Interviewer: The target is a bacterial STAS domain-containing protein: MPTIFCVLGKQGSTMSIDTLALGSEISIRNIQPLYQKLLELLHRVDELILDAGELHKVDTAGAQLLYLFALSCDKRGLKLSWQQAQPAFIAQLTRLGIRIPTLDSDFEKETLNEDNPRS

The starting nanobody, numbered sequentially rather than by an antibody scheme, is: EVQLVESGGGLVQPGGSLTLSCAASGSISSLEQLAWYRQAPGKKRELVAGIYRSGRINYMDSVKGRFTISRDNAKNSVYLQMNSLRAEDTAVYYCAAFEDDLPSTDYWGQGTLVTVSS

Backbone model:
Amino acid sequence: MPTIFCVLGKQGSTMSIDTLALGSEISIRNIQPLYQKLLELLHRVDELILDAGELHKVDTAGAQLLYLFALSCDKRGLKLSWQQAQPAFIAQLTRLGIRIPTLDSDFEKETLNEDNPRS
Amino acid sequence: EVQLVESGGGLVQPGGSLTLSCAASGSISSLEQLAWYRQAPGKKRELVAGIYRSGRINYMDSVKGRFTISRDNAKNSVYLQMNSLRAEDTAVYYCAAFEDDLPSTDYWGQGTLVTVSS
Repeated sequence: MPTIFCVLGKQGSTMSIDTLALGSEISIRNIQPLYQKLLELLHRVDELILDAGELHKVDTAGAQLLYLFALSCDKRGLKLSWQQAQPAFIAQLTRLGIRIPTLDSDFEKETLNEDNPRS
Repeated sequence: EVQLVESGGGLVQPGGSLTLSCAASGSISSLEQLAWYRQAPGKKRELVAGIYRSGRINYMDSVKGRFTISRDNAKNSVYLQMNSLRAEDTAVYYCAAFEDDLPSTDYWGQGTLVTVSS
């Protein structure tokens, strides 16, 4: 009885929401399992909540992954939100010069440079 | 690389219907997500509907119950059936496709104009 998976109701009105706990550290040494999980979630849910309540250490690779994931969510229409982001984590992002648009903060709307090198 | 070409746009009265089609230059069966976006003048491009390889579908709230996305892997095509059209649905509609990677590799069509006006 996997009640944590499906909340479709009966009608085909689908809204799937999940919460992912990020743990205490994201760094180059442990980034691969997180990458794989984030990739899976990009196509499995309509809304994802990233729980950063225990997250207090992130290096450049971890910060870049989270940033690129947030951009991918925006492109694909996956609603991304955060909970319990700690001051230490926010300070580390600031020191790395990385601004994640979905993270609850007073970031300016200017992210990186001009319109999309995407093609 | 996959090229996408939209068709089916045009002028329609409020309450009317249109079917948009998106033809891909290659197989779409392995693409993780296929989607329709739209952009009205002066507005950000927004996701209208998406369909995943798993068959899961999502819609923006304002089109639920009025629009239906579908895919035909044998014809490498994606469709958007738009019913009960409203003036606010006026926009250029874009077909998009995404691979199963992060950061996402994406492909976009050139767009097709839908105008809902009496």

Designer: Every structure and binding outcome here is predicted by modelling, not measured.

Interviewer: The first step changes binder Asp101 to Leu in CDR3, where the aspartate only grazes target Tyr35, Leu39, Leu42 and Arg76. Which way does that push binding?

Designer: Downward, by prediction. Leucine settles against target Tyr35, Leu39, Leu42 and Phe69, but the pose shifts and binder Leu102 loses its Tyr35 hydrogen bond and Phe69 contact. The neighboring leucines may compete for one hydrophobic patch.

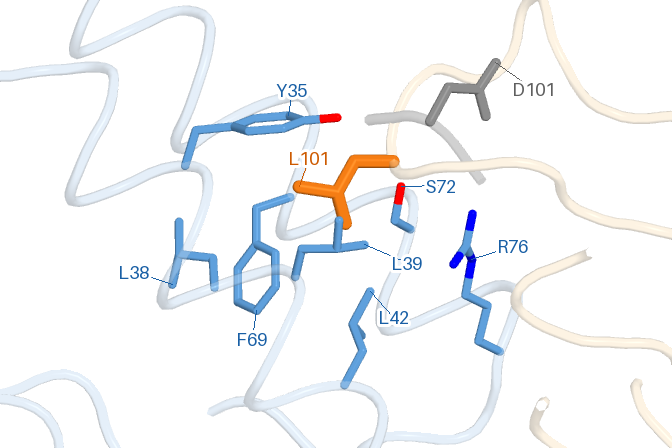
Asp101 to Leu, with the old side chain gray, the new one orange, and target residues including Tyr35, Leu42 and Phe69 blue. Each close-up shows one of several predicted models, with close polar atoms joined by dashes; a bond that most other predictions lack is treated as absent in the text.

Interviewer: Binder Phe98, in CDR3, rests against target Lys75 and Arg76. What is the effect of Phe98 to Glu?

Designer: Strongly negative in the model, which finds no reliable binding arrangement. Although both target residues are positive, their long side chains seem to need a surface to lie against more than an opposite charge here.

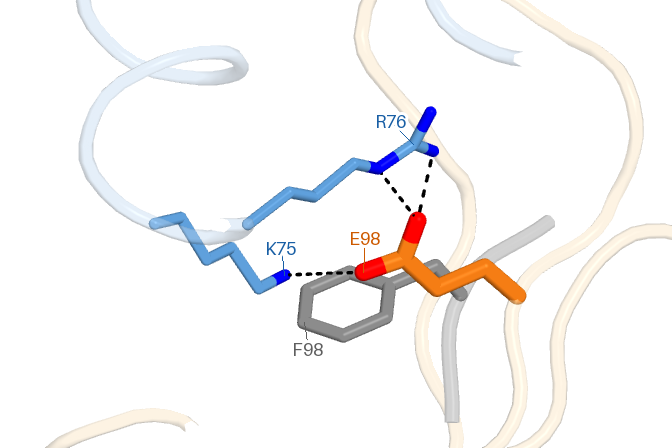
Phe98 to Glu, with target Lys75 and Arg76.

Interviewer: Binder Leu102, also in CDR3, touches target Tyr35, Leu42 and Phe69. Does binding go down after Leu102 to Arg?

Designer: Yes, predicted binding falls steeply, and no convincing complex emerges. Burying a charge among these hydrophobic helix residues is probably too costly.

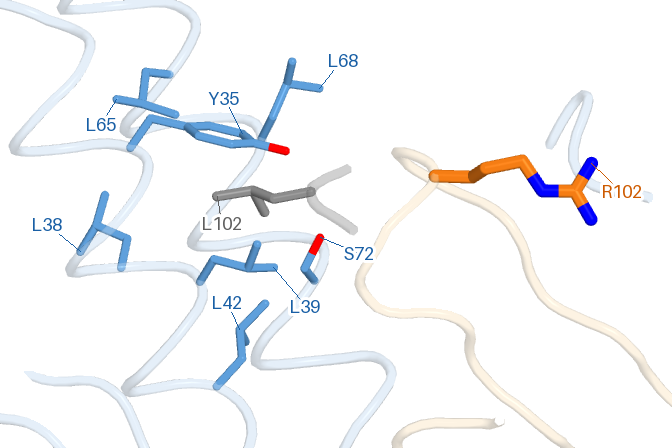
Leu102 to Arg, overlaid on the earlier pose, with target Tyr35, Leu39 and Leu42.

Interviewer: In CDR3, Ser104 hydrogen-bonds to target Arg76 and, through its backbone, Ser72. Does Ser104 to Trp do anything?

Designer: Yes, it greatly weakens modelled binding and leaves the nanobody's placement uncertain. The bulky ring likely cannot fit where a small polar group sits.

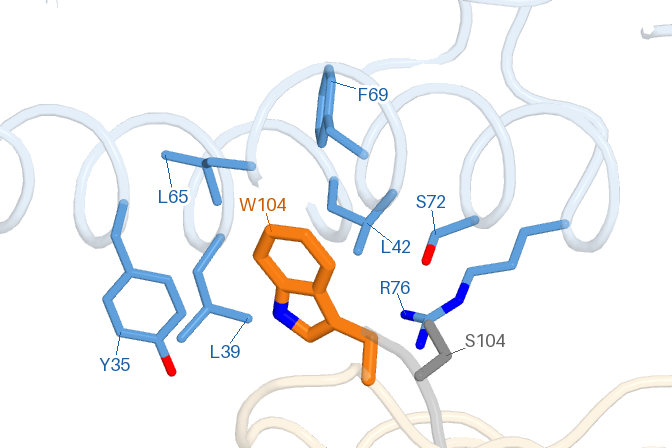
Ser104 to Trp, with target Phe69, Ser72 and Arg76.

Interviewer: Back at binder Leu102, beside target Tyr35, Leu42 and Phe69, which way does Leu102 to Phe move binding?

Designer: Upward, by prediction, so this becomes the parent sequence. The ring keeps those contacts and the backbone hydrogen bond to Tyr35, and also reaches target Leu38, Leu39, Leu65 and Ser72. It appears to fill the space between the helices more completely.

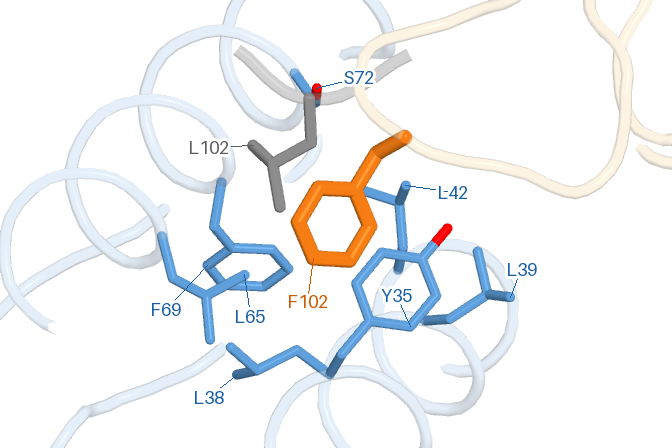
Leu102 to Phe, with target Tyr35, Leu38, Leu65 and Phe69.

Interviewer: In this parent, CDR2's Arg56 forms a salt bridge with target Asp46 and hydrogen-bonds to the backbone of His43 and Val45. What is the effect of Arg56 to Gln?

Designer: Severely negative, as computed, with no dependable pose. Glutamine is shorter and neutral, so it cannot keep the salt bridge and may struggle to reach that backbone.

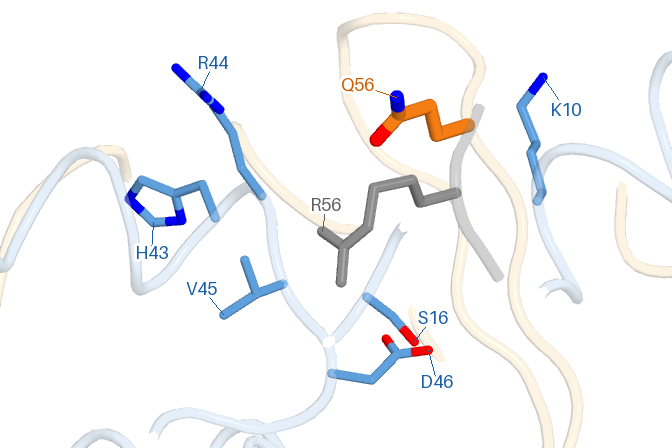
Arg56 to Gln, with target His43, Val45 and Asp46.

Interviewer: Glu32, in CDR1, lies against target His43 and hydrogen-bonds to it. Does binding drop with Glu32 to Tyr?

Designer: Yes, the predicted drop is large, and the model cannot place the binder with confidence. Tyrosine may crowd the histidine while removing its acidic partner.

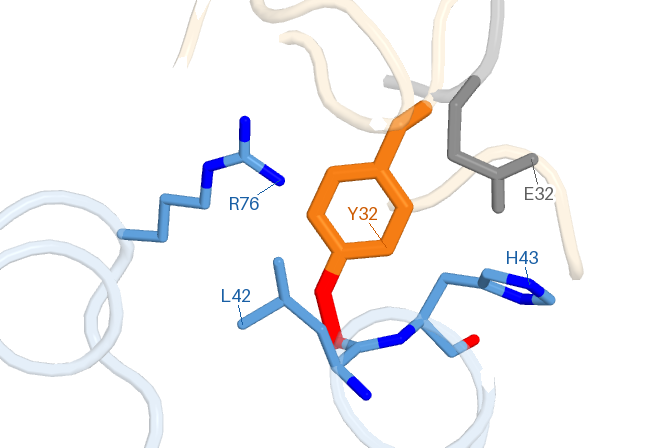
Glu32 to Tyr, with target Leu42, His43 and Arg76.

Interviewer: Binder Arg56 to Lys keeps the charge that pairs with target Asp46. Does it change anything?

Designer: Yes, expected binding is much weaker. The pose shifts, and lysine merely brushes target Gly9 and Arg44. Charge alone seems insufficient: arginine's broad tip can donate hydrogen bonds to the backbone and the acid together.

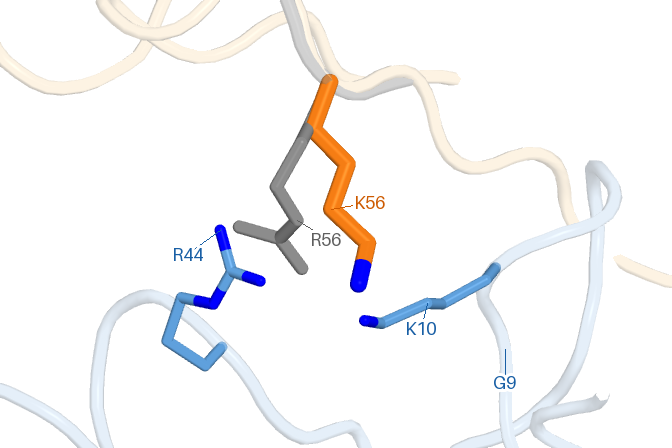
Arg56 to Lys, with the old binder overlaid on the new pose near target Gly9, Lys10 and Arg44.

Interviewer: Asp100, in CDR3, makes only faint contact with target Leu39 and His43. Where does Asp100 to Ser push binding?

Designer: Upward in the model, and the substitution joins the parent sequence. Ser100's backbone hydrogen-bonds to target His43, and binder Phe102 now reaches target Leu68, although binder Asp101 loses a salt bridge to target Arg76. A smaller, neutral residue may let the loop seat better.

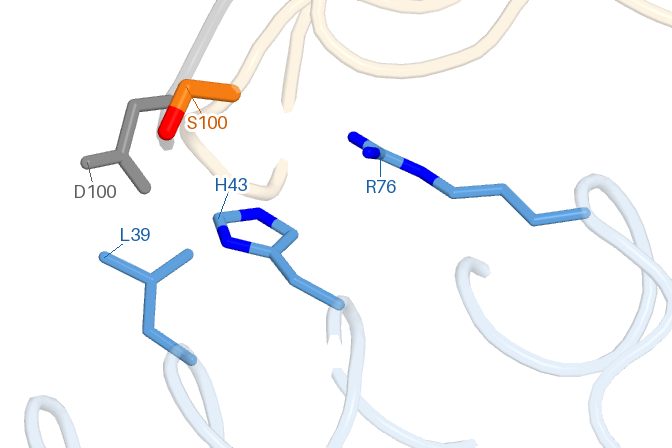
Asp100 to Ser, with target Leu39, His43 and Arg76.

Interviewer: Binder Phe102 now sits among target Tyr35, Phe69 and the surrounding leucines. What is the effect of Phe102 to Met?

Designer: Strongly negative, by prediction. Methionine keeps target Tyr35, Leu42, Phe69 and Ser72 but loses Leu38, Leu39, Leu65 and Leu68. A slim, flexible chain apparently cannot replace the ring's breadth.

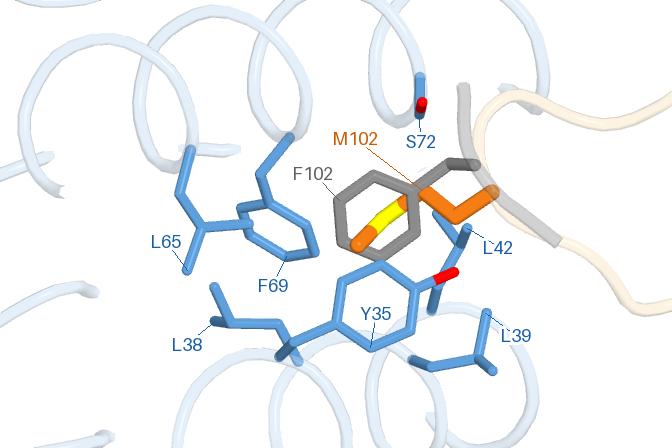
Phe102 to Met, with target Tyr35, Leu42 and Phe69.

Interviewer: Binder Phe98 still leans on target Lys75 and Arg76. Does binding decline after Phe98 to Tyr?

Designer: Yes, computed binding declines. Tyrosine touches the same residues, so the contacts do not explain the loss.

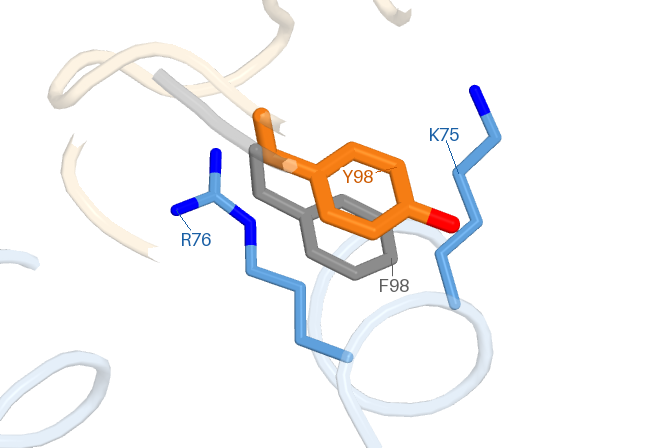
Phe98 to Tyr, with target Lys75 and Arg76.

Interviewer: CDR3's Asp106 forms a salt bridge with target Lys75. Does Asp106 to Thr make any difference?

Designer: Yes, it sharply weakens predicted binding. Threonine hardly meets Lys75, and binder Tyr52 and Phe102 lose their packing against target His43 and Leu68, respectively. The charge pair probably helps position the wider interface.

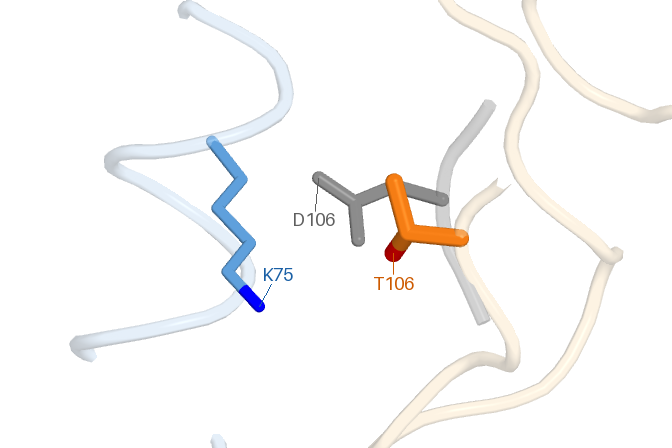
Asp106 to Thr, with target Lys75.

Interviewer: Tyr52, in CDR2, rests on target His43. In which direction does Tyr52 to Arg take binding?

Designer: Upward, as modelled, making this the parent sequence. Arg52 hydrogen-bonds to the backbone of target Leu42, though binder Arg56 and Ser104 lose hydrogen bonds to target His43 and Arg76, respectively. A long, positive donor plausibly suits the exposed carbonyls near this helix's end.

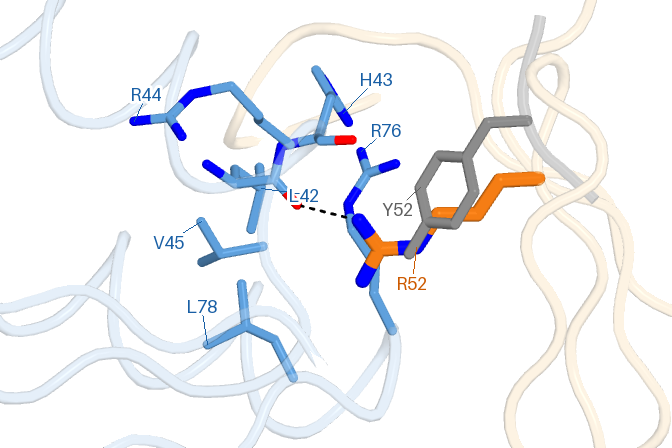
Tyr52 to Arg, with target Leu42, His43 and Val45.

Interviewer: Asn58, also in CDR2, just skims target Arg76 and Gly77. What is the effect of Asn58 to Ser?

Designer: Roughly neutral in the prediction, so the parent keeps Asn58. Serine makes no lasting target contact, suggesting that neither residue contributes much.

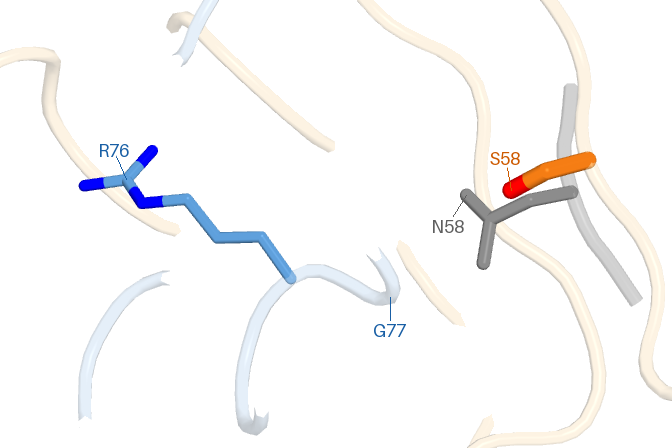
Asn58 to Ser, with target Arg76 and Gly77.

Interviewer: Binder Ser100 now hydrogen-bonds to target His43 through both backbone and side chain. Does binding go down with the reversal, Ser100 to Asp?

Designer: Yes, it is predicted to fall. The backbone bond survives but the side-chain bond goes, and binder Ser104 loses a hydrogen bond to target Lys75. The small hydroxyl again seems the better fit beside His43.

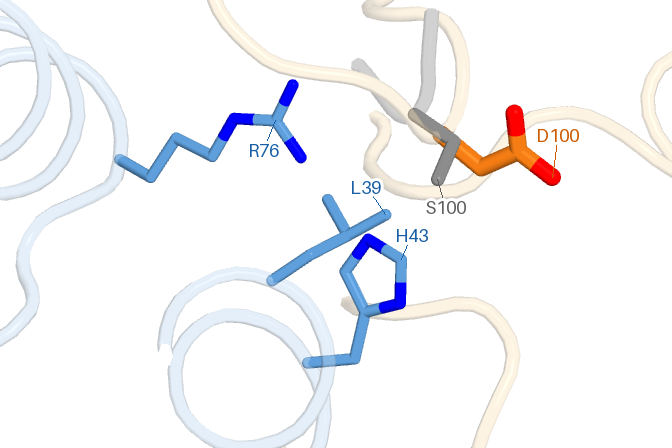
Ser100 to Asp, with target Leu39, His43 and Arg76.

Interviewer: Binder Phe102 still fills the pocket around target Tyr35 and Phe69. Does Phe102 to Ile affect binding?

Designer: Yes, modelled binding is far weaker. Isoleucine loses target Leu42, Leu65 and Ser72, and neighboring CDR3 hydrogen bonds disappear. Its short, branched shape likely underfills the pocket and unsettles the loop.

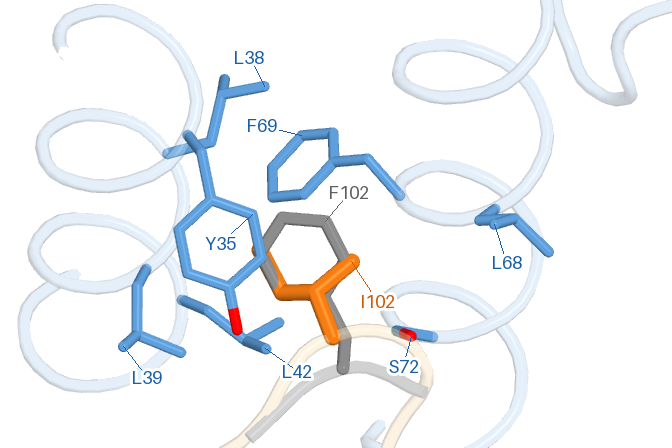
Phe102 to Ile, with target Tyr35, Leu42, Phe69 and Ser72.

Interviewer: Binder Phe98 to Trp enlarges the ring lying against target Lys75 and Arg76. Which way does binding move?

Designer: Downward, as computed. Tryptophan keeps only Lys75, which loses its hydrogen bond with binder Ser104 and its packing with Asp106. The extra bulk may disturb this cluster.

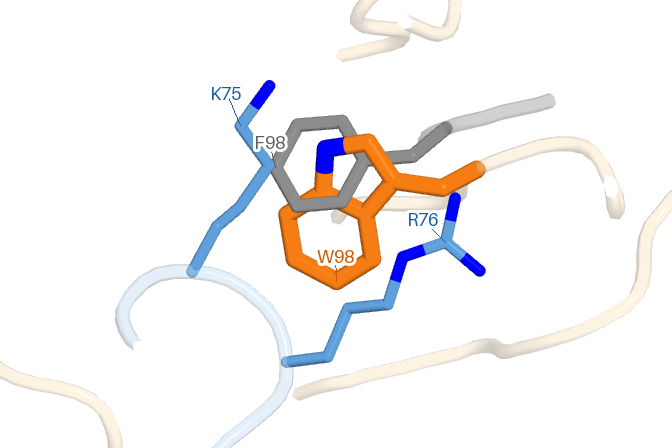
Phe98 to Trp, with target Lys75 and Arg76.

Interviewer: Which design comes out best overall?

Designer: The one carrying Leu102 to Phe, Asp100 to Ser and Tyr52 to Arg. It is predicted to bind far better than the start, with a confidently modelled interface: EVQLVESGGGLVQPGGSLTLSCAASGSISSLEQLAWYRQAPGKKRELVAGIRRSGRINYMDSVKGRFTISRDNAKNSVYLQMNSLRAEDTAVYYCAAFESDFPSTDYWGQGTLVTVSS

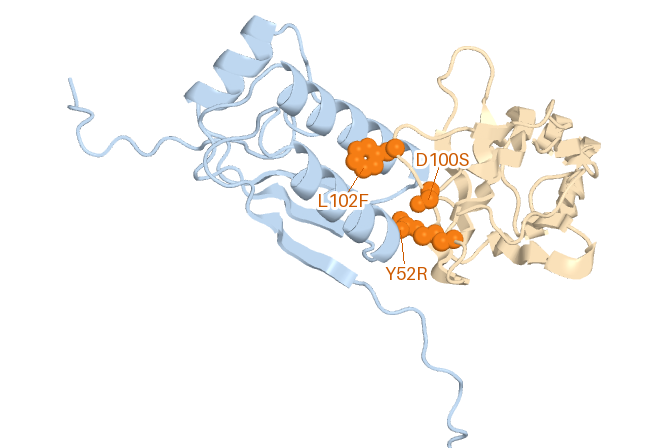
The whole final complex, with the target pale blue, the binder pale orange, and side chains that differ from the start as orange spheres.

Interviewer: What does this target want from a binder?

Designer: The predictions favor phenylalanine at binder position 102, filling the pocket lined by target Tyr35, Phe69 and the nearby leucines. Leucine, methionine and isoleucine all do less well, so shape appears to matter alongside hydrophobicity.

Along target Leu42 to Asp46, they favor specific polar partners: binder Arg52 and Arg56 for the backbone, Arg56 also for Asp46, and Glu32 and a small, neutral Ser100 beside His43. Around target Lys75 and Arg76, they favor binder Phe98 for packing, an acidic Asp106 for the salt bridge and a compact Ser104. Binder position 58 looks less demanding.

They argue against charge at binder positions 98 and 102, larger rings at 98, bulky aromatics at 32 and 104, and leucine at 101. Even conservative substitutions, such as Arg56 to Lys and Phe98 to Tyr, carry a predicted cost.